# Side-chain swaps in a minibinder against threonylcarbamoyl-AMP synthase

The target was threonylcarbamoyl-AMP synthase from an Actinomycetes bacterium, an enzyme that makes a precursor for tRNA modification. Its binding site combined strands and exposed loops, with nonpolar patches among basic side chains. The binder was an 89-residue miniprotein with three helices.

Target sequence: MIEQGDGDNDLDIERAASLLRSDALVAFPTETVYGLGCNARSTTAISRLYAVKSRPTNHPVIVHLALDAPIDEWAVRVPDWANVLAQSFWPGPLTLVLPKRPDVLDALTGGHPSIGLRVPAQKVAQALLKSFGDGVAAPSANRFGRVSPTSASAVVAELGDEIDFVLDGGACSLGVESTIVDCTKVSPTILRPGGVTREEIISVLGSAVLVKNADGSTPAPGTLSTHYSPQARVVLTTANELSNSINSESRPDSKGKTHIGLLALADDLKYFDQTNSPEVMILNSPINVKQYARVLYESLRTADINNLAVVIAVLPPSSGLGEAVCDRLTRATGRANFGLKSEKIIL

Starting binder: MLFLSKEEWLRILRPLQAAVVEVFEEYMNRTVEEKIRRMAEEGDPGYDPTGRDPDNEALYLSHEEDPIEDFLIELLAFVNAAIKFVESQ

Predicted starting complex, target first:
């Protein structure tokens, strides 16, 4: 069993910080997901992090900073509007991609000229970062390409024999990863939707914002893996098509055995009668999109714990935080259901 | 702004702003997977389409050179600035 600490215990936070200084790998909570952290100034620690994650060495990682840490130790040519975003949303679930300072390790960015920075809001993360006294490089604390962990127990289940310490700060309050904004161009561009919504960014900047979403495009030939995915196959549907989707995924040879997980807003399930659908397990029925985000990854992990063959997810409305939830669900499908997003044509 | 009122300029500029955003996003929806595939084909040892990482894809896409993308980004910057100027009148 891996060493674990309590995020409410100052000595356990100091233990985790001491381990980071010794080039150890420390999993820690944020408001979004658990991160697997290492000393961002140590090539040895970064190499070990990449090896544990099975992450290619040129795949960049996000550096997490304490509140009031100077970003000019990591980045240069920061646009004024990027500073406005930092002032408005840090600490919080926002990552800014900025031009990298030349003296920051290339291992953090895979040799690319930009760096992702974030000041997380979670109190345990901030206490750890403050105690460590420098930046912590941290991808999500899951195996590469898998569902991101939102609890310490999920981290232990995924990586428990390969890392040195897990700092338990409870379940993540948001459940989906940070918003990533490209700040290297003259117009702000969202590279990944997340906990800071597009609408919030537009409101703060007083200007329109672009979205450049890799998984919002047509499937690439030869792609065999998915992101944010459980072992179960993920199928997307709408409330109106739910019955058809259940019928399509029901196995005639299952003899009524439960093999379908169902994830949907409670309002989208108001006419669903589980007693007439023994093949279905309701994984979660959040009451709003904020709760949907919070339970998304836990629900997908629950499907695998129960060895379900398929998860049927009813898409929430795609505005606000729903944009992030829909993005993660789409990526989880391996693009089999991507046709739901391909209705507009480039003019 | 000598010949149009504030409101008349905004009636032109705001639909233009929305159109630039829509064209950019439709362009990305059609091209981003091809950009990712090209990165793999060019022998980028860090880019593996079978083990794609959304953080990595976001950061890689910030480095990709695309003159159509760059034009739309700069056009939006111009339109955003024009709207702010008109609103300040």
């Amino acid at each position: 069993m891996i060493e674990q600490g309590d995020g409410d215990n100052d000595l356990d936070i100091e233990r985790a910080a001491s381990l980071l200084r010794s080039d150890a790998l420390v999993a820690f909570p944020t408001e979004t997901v658990y991160g697997l952290g290492c000393n961002a100034r140590s090539t040895t620690a970064i190499s070990r992090l990449y090896a544990v994650k099975s992450r290619p060495t040129n795949h960049p990682v996000i550096v997490h900073l304490a509140l009031d840490a100077p970003i000019d130790e990591w980045a240069v040519r920061v646009p004024d509007w990027a500073n406005v975003l930092a002032q408005s949303f840090w600490p919080g679930p926002l990552t800014l991609v900025l031009p990298k300072r030349p003296d920051v390790l290339d291992a953090l960015t895979g040799g690319h000229p930009s760096i992702g920075l974030r000041v997380p809001a979670q109190k345990v993360a901030q206490a750890l970062l403050k105690s460590f006294g420098d930046g912590v490089a941290a991808p999500s604390a899951n195996r590469f390409g898998r569902v991101s962990p939102t609890s310490a127990s999920a981290v232990v289940a995924e990586l428990g024999d390969e890392i040195d310490f897990v700092l338990d700060g409870g379940a993540c309050s948001l459940g989906v990863e940070s918003t990533i904004v490209d700040c290297t161009k003259v117009s702000p561009t969202i590279l990944r939707p997340g906990g800071v919504t597009r609408e919030e960014i537009i409101s703060v900047l007083g200007s329109a914002v672009l979205v450049k979403n890799a998984d919002g495009s047509t499937p690439a030939p030869g792609t065999l893996s998915t992101h944010y995915s459980p072992q179960a196959r993920v199928v997307l549907t709408t409330a109106n098509e739910l019955s058809n989707s259940i019928n399509s995924e029901s196995r005639p040879d299952s003899k009524g055995k439960t093999h379908i997980g169902l994830l949907a807003l409670a309002d989208d399930l108001k006419y669903f009668d589980q007693t007439n659908s023994p093949e279905v397990m309701i994984l979660n029925s959040p009451i709003n999109v904020k709760q949907y985000a919070r339970v998304l990854y836990e629900s997908l992990r629950t499907a695998d714990i129960n060895n379900l063959a398929v998860v049927i997810a009813v898409l929430p409305p795609s505005s606000g935080l729903g944009e992030a939830v829909c993005d993660r669900l789409t990526r989880a499908t391996g693009r089999a259901n991507f046709g739901l997003k391909s209705e507009k044509i480039i003019l | 702004m000598l010949f149009l009122s504030k409101e008349e300029w905004l009636r032109i500029l705001r639909p233009l702003q929305a159109a630039v955003v829509e064209v950019f996003e439709e362009y990305m929806n059609r091209t981003v997977e091809e950009k990712i595939r090209r990165m793999a084909e060019e022998g980028d040892p860090g880019y593996d389409p079978t083990g794609r990482d959304p953080d990595n894809e976001a950061l890689y896409l910030s480095h990709e050179e695309d003159p159509i993308e760059d034009f739309l980004i700069e056009l939006l910057a111009f339109v955003n600035a024009a709207i702010k100027f008109v609103e300040s009148q």

All structures and outcomes here were computed, and none was tested in the laboratory. Each round was compared with the reference, the best design up to that point.

## Round 1: E25H + P45A + E64I

These swaps were predicted to be neutral, leaving the starting design as the reference. In a shifted pose, binder His25 gave up the glutamate's salt bridge to target Arg198 but kept the backbone hydrogen bond and packing with target Val211. The binder's loop positions 45 and 64 made marginal contact at most.

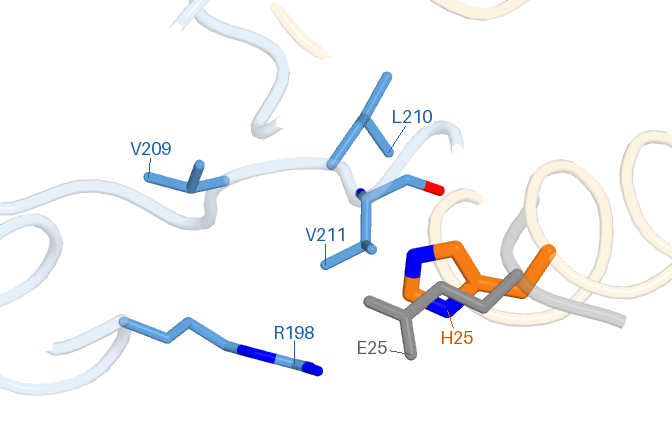
E25H near target Arg198 and Val211, with the old side chain gray, the new one orange and target residues blue. Only one of the repeated predictions is pictured each time, with dashes for its possible hydrogen bonds; the discussion ignores those that don't recur across predictions.

## Round 2: Y47F + P54G + E69L

Predicted binding was much weaker. Binder Pro54 had rested against target His227 and Tyr228, contacts that glycine lost. In helix 3, binder Leu69 lost both the salt bridge and the packing with target Lys212. Binder position 47 stayed peripheral as the pose moved, so the other losses seemed likelier causes.

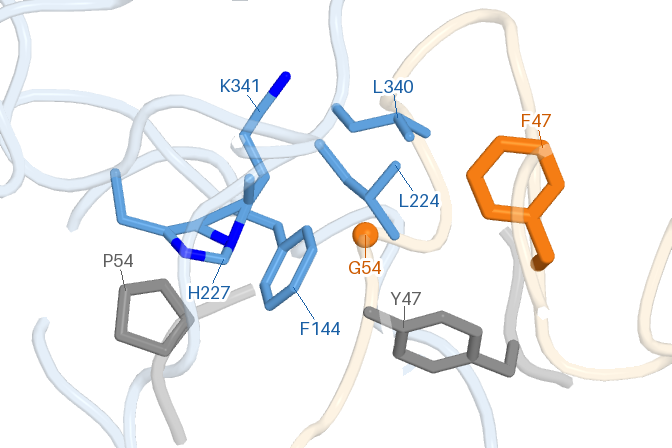
P54G and Y47F near target Phe144, Leu224 and His227, with the old binder overlaid on the new pose.

## Round 3: E25Q + H63Y

Predicted affinity increased, and this design became the reference. Binder Gln25 left target Arg198 and Val211 to hydrogen-bond with the backbone of target Asn213 and lie against Asp215. Nearby, binder Asn29 gained a hydrogen bond to target Ser217. Binder Tyr63 still leaned on target His112, though without the histidine's hydrogen bonds to that residue and Ser114. Neither swap could be credited alone.

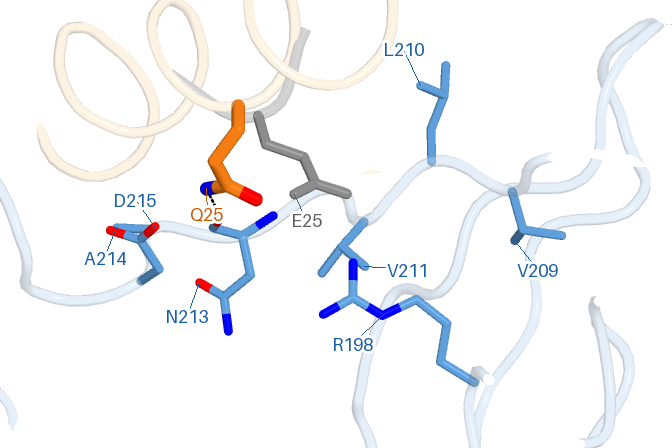
E25Q with target Arg198, Val211, Asn213 and Asp215.

## Round 4: V32I + A58T

The pair was predicted to be harmless, but did not displace the reference. Binder Ile32 reached target Lys212 as well as Ala214, and binder Thr58 extended from target Leu191 to Ile180 and Arg192. Both sites apparently had room for slightly larger side chains, although binder Arg52 and Leu59 lost contacts.

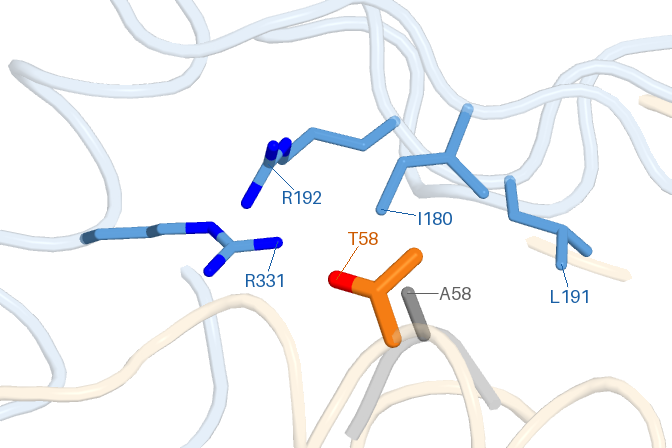
A58T beside target Ile180, Leu191 and Arg192.

## Round 5: E22R + D53E

Predicted affinity decreased. Binder Asp53, in the loop before helix 2, had formed a salt bridge with target Arg55 and touched Phe144. Glutamate kept the charge but lost both contacts in an altered pose, suggesting that side-chain length mattered. Binder position 22 had no lasting target contact before or after.

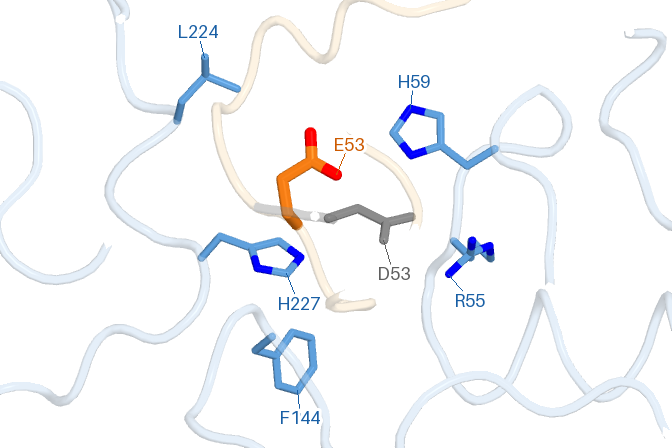
D53E near target Arg55, Phe144 and Leu224.

## Round 6: R30E + D53R + L76E

This combination was predicted to be strongly deleterious, and the complex could not be modelled reliably. Binder position 53 turned positive where it had paired with target Arg55, while position 76 put a charge where leucine had met target Ala208 and Leu210. Either could have been costly. Binder Arg30 had made no persistent contact.

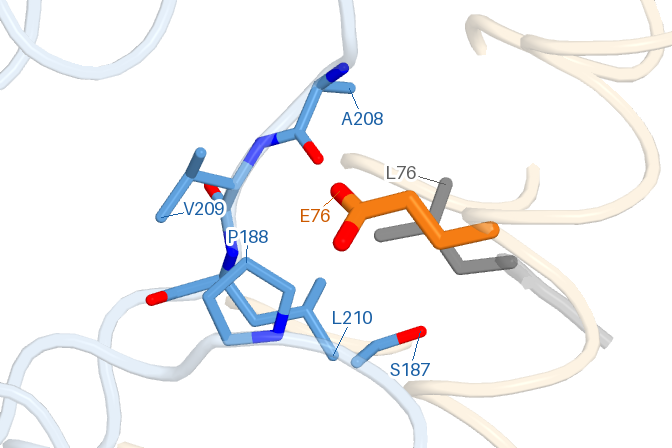
L76E near target Ala208 and Leu210, with the variant overlaid on the earlier pose.

## Round 7: R37L + L61R

Predicted binding was essentially unchanged, and the reference stayed. Binder Leu37 traded a hydrogen bond to target Thr223 for contact with Leu224. Binder Arg61 kept its backbone hydrogen bond and packing with target Lys212 and added a bond to that residue's backbone. Arginine's long aliphatic stem may have stood in for leucine.

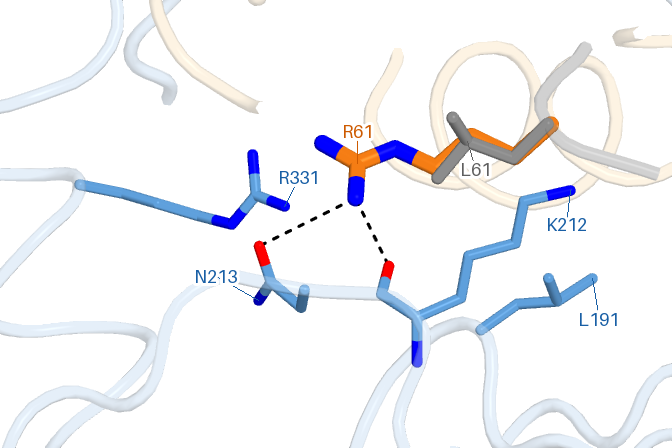
L61R beside target Leu191, Lys212 and Asn213.

## Round 8: Q25H + R52L + A77M

These swaps were predicted to be harmful. Binder His25 turned to target Val211, leaving Asn213 and Asp215, and binder Asn29 lost its hydrogen bonds to target Asp215 and Ser217. Binder Leu52 and Met77 preserved their predecessors' contacts. Since histidine at 25 had been tolerated in round 1, the cause remained uncertain.

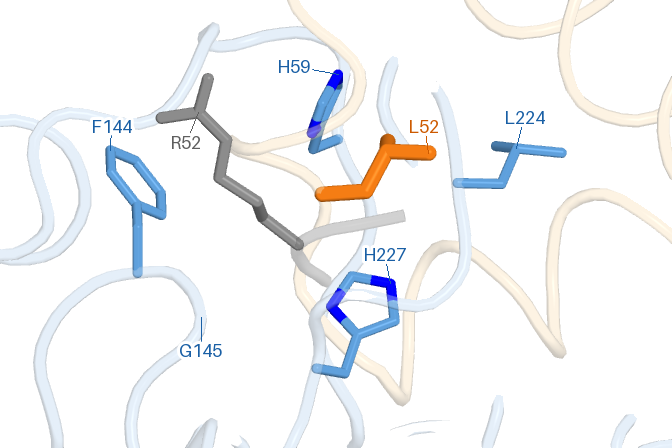
R52L near target Phe144, Gly145 and His227.

## Round 9: D44K + S62E

Predicted affinity fell sharply, and no dependable binding arrangement emerged. Binder Ser62 had sat in loose reach of target Val97, Ser114, Asp182, Leu191 and Lys212. A larger, charged glutamate may have crowded that space or repelled the aspartate. Binder Asp44 had only grazed target Asn58, though its charge reversal could also have contributed.

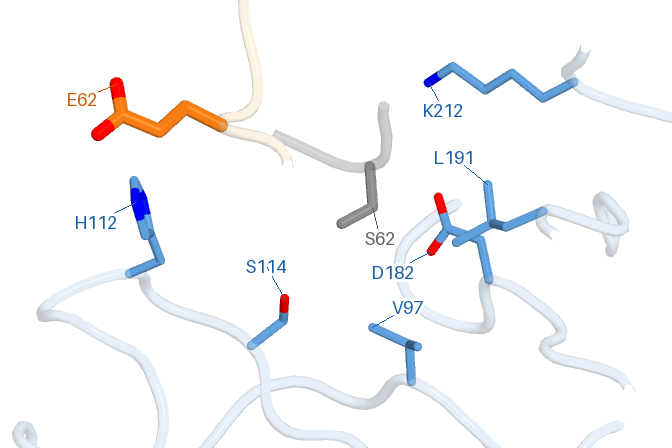
S62E among target Val97, Asp182, Leu191 and Lys212, with the variant overlaid on the earlier pose.

## Round 10: E57L + L61E

Predicted binding was weaker. In helix 2, binder Leu57 could not sustain the glutamate's salt bridge to target Arg331. Binder Glu61 held on to target Lys212 and added a hydrogen bond to Asn213, but the binder moved, and its Gln25 and Asn29 lost their hydrogen bonds to that same loop.

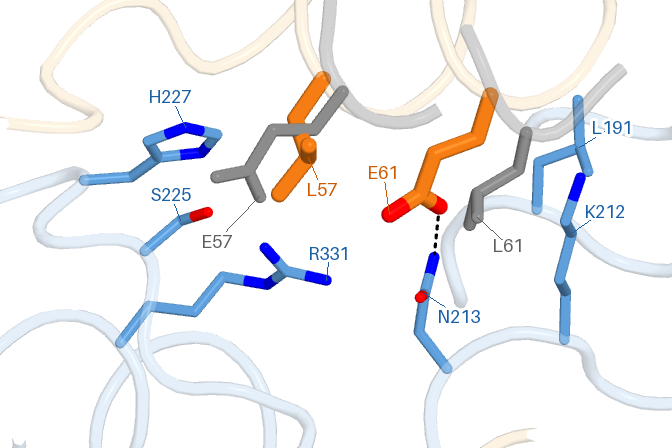
L61E and E57L with target Lys212, Asn213 and Arg331.

## Round 11: R52K + L59Y + E69K

The three swaps were predicted to be very harmful. Binder Lys69 put a positive charge where glutamate had paired with target Lys212, and the contact vanished. In the rearranged complex, binder Tyr59 left target Val97, kept Pro60 and reached Ser114, Ile115 and the Gly116 backbone. Binder Lys52 exchanged a backbone hydrogen bond with target His227 for contact with Phe144.

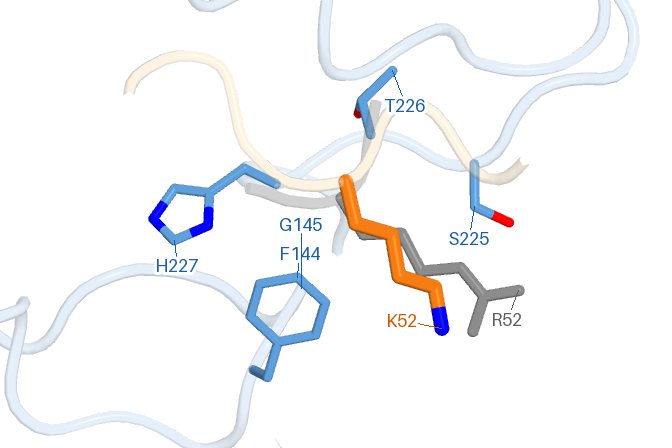
R52K near target Phe144 and His227.

## Round 12: E69D + A77D

Predicted affinity dropped steeply, and the binder's placement became uncertain. Binder Asp69 kept its charge but may have been too short to reach target Lys212. Binder Asp77 placed a carboxylate where alanine had nestled against target Val186, and shielding a charge from water is generally costly.

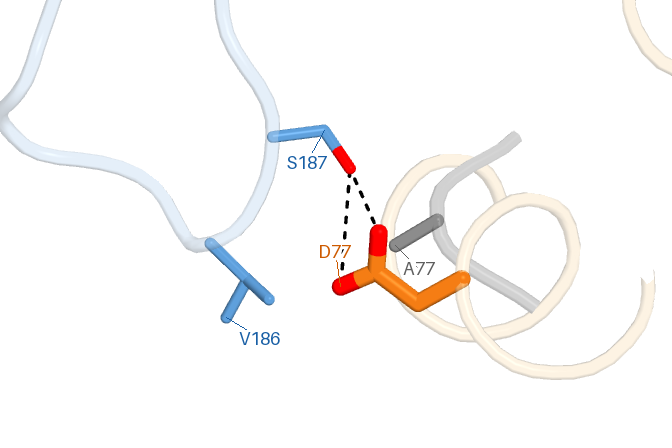
A77D beside target Val186 and Ser187.

## Round 13: Q17L + E57K

Predicted binding was far weaker. Binder Lys57 replaced the salt bridge to target Arg331 with a close approach of like charges, a plausible source of the loss. In helix 1, binder Leu17 kept target Ala208 and added Ile345 and Leu347, while binder Gln25 lost its hold on target Asn213 and Asp215.

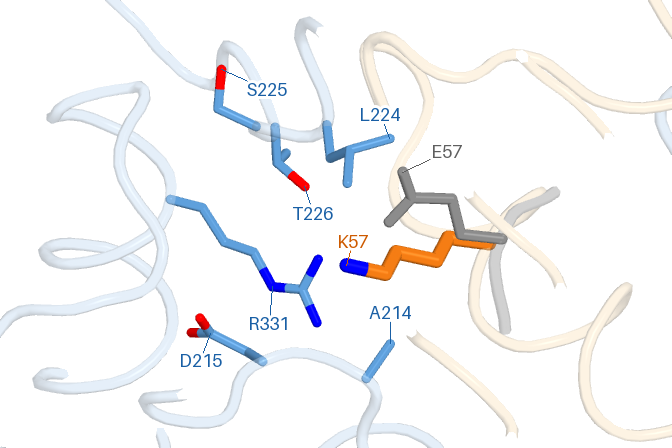
E57K near target Leu224 and Arg331.

## Round 14: E64Q + E69Y

This pair was predicted to be highly deleterious. Binder Tyr69 still lay against target Lys212 but offered no salt bridge, and binder Gln64 lost faint contacts with target Lys185 and Lys212. Both swaps removed negative charge near these lysines, which suggested that packing alone was insufficient there.

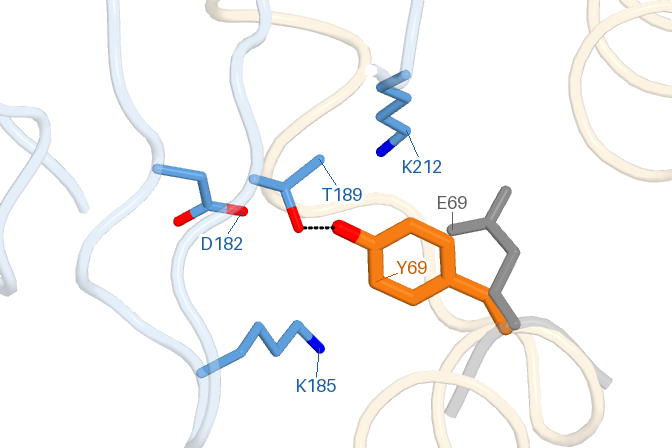
E69Y with target Lys185, Thr189 and Lys212.

## Round 15: E22P + P54L + L61H

Predicted affinity declined. As the binder repositioned, its Leu54 kept target Tyr228 and exchanged His227 for Glu177 and Arg331. Binder His61 retained the contacts with target Lys212. Binder Pro22 made no stable contact, but proline inside a helix breaks backbone hydrogen bonding and may have disturbed helix 1.

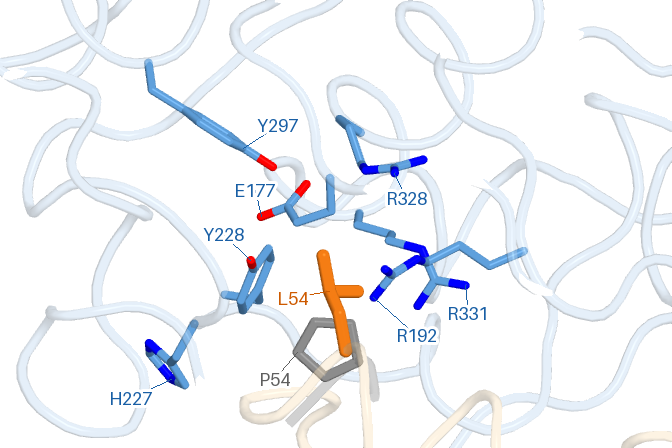
P54L among target Glu177, His227, Tyr228 and Arg331.

## Round 16: E57W + N80D

The swaps were predicted to be deleterious. Binder Trp57 found a nonpolar patch of target Pro60, Ile62, Val97 and Ile180 in a different pose, at the expense of the salt bridge to target Arg331. Binder Asp80 kept the asparagine's contacts with target Ser207 and Ala208. The added packing apparently did not repay the losses.

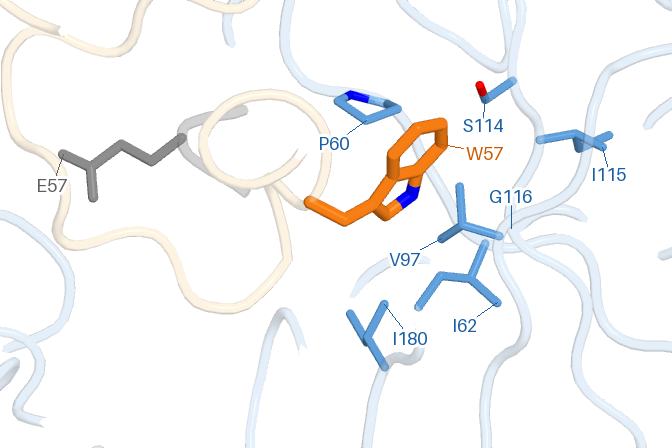
E57W against target Pro60, Ile62, Val97 and Ile180, with the old binder overlaid on the new pose.

## Round 17: F24A + Q25E + T31R

Predicted binding was much stronger, making this the new reference. Binder Ala24 kept only target Leu210, where phenylalanine had also touched Val211 and Lys212. Binder Glu25 recovered its original salt bridge to target Arg198 and its contacts with Val211. The pose changed, binder Met28 gained target Thr189 and Leu210, and binder Asn29 moved its hydrogen bonding to the backbone of target Asn213.

Removing the bulky ring may have let helix 1 settle differently, although no swap was isolated. Binder Arg31 approached the like-charged target Lys212, a contact that did not explain the gain.

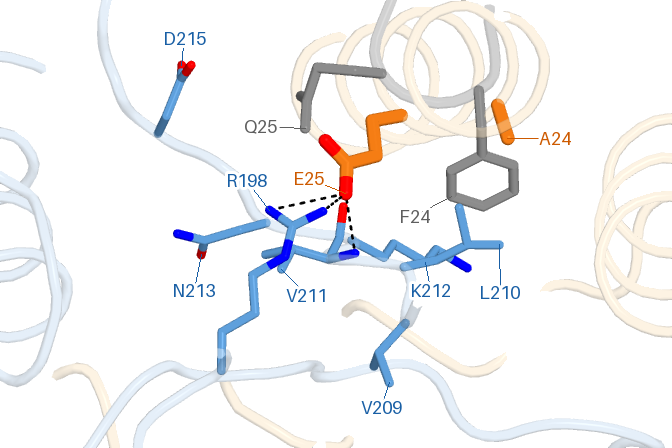
Q25E and F24A with target Arg198, Leu210, Val211 and Lys212.

## The final design

The round 17 design was the best overall, with a confidently modelled interface and much higher predicted affinity than the start. It carried F24A, T31R and H63Y, with position 25 back at glutamate.

Final binder: MLFLSKEEWLRILRPLQAAVVEVAEEYMNRRVEEKIRRMAEEGDPGYDPTGRDPDNEALYLSYEEDPIEDFLIELLAFVNAAIKFVESQ

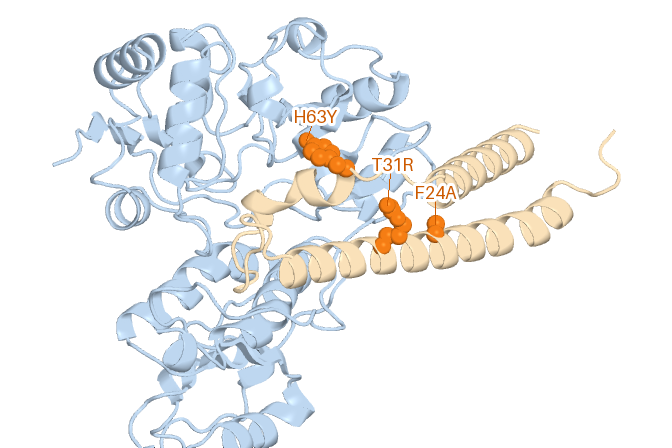
The final complex, with the target pale blue, the binder pale orange and side chains differing from the start as orange spheres.

## What this target wants from a binder

The predictions favored acidic side chains facing the target's basic residues. Every design that replaced binder Glu69, the partner of target Lys212, had much weaker predicted binding. Replacing binder Glu57 or Asp53 also always accompanied a predicted loss, though never as a lone swap. In the final pose, Glu57 paired with target Arg335 instead of Arg331, and Asp53 hydrogen-bonded to target Asn142 and Gly145. Binder Glu25, Asp55 and Asp70 paired with target Arg198, Arg55 and Lys185, respectively, while binder Arg52 met target Asp304. Position 25 was the more forgiving of the acidic sites varied.

Between these charges, the models favored nonpolar packing: binder Ala24, Met28 and Leu76 around target Leu210, binder Ala77 against target Val186, and binder Leu59 against target Pro60, Val97 and Ile180. Binder Pro54, a small Ser62 and Tyr63 beside target His112 were also part of the favored design.

The predictions argued against adding acids at binder positions 62, 76 or 77, putting positive charges at 53, 57 or 69, and assuming that aspartate and glutamate are interchangeable. Extra nonpolar contact alone was no guarantee of higher predicted affinity.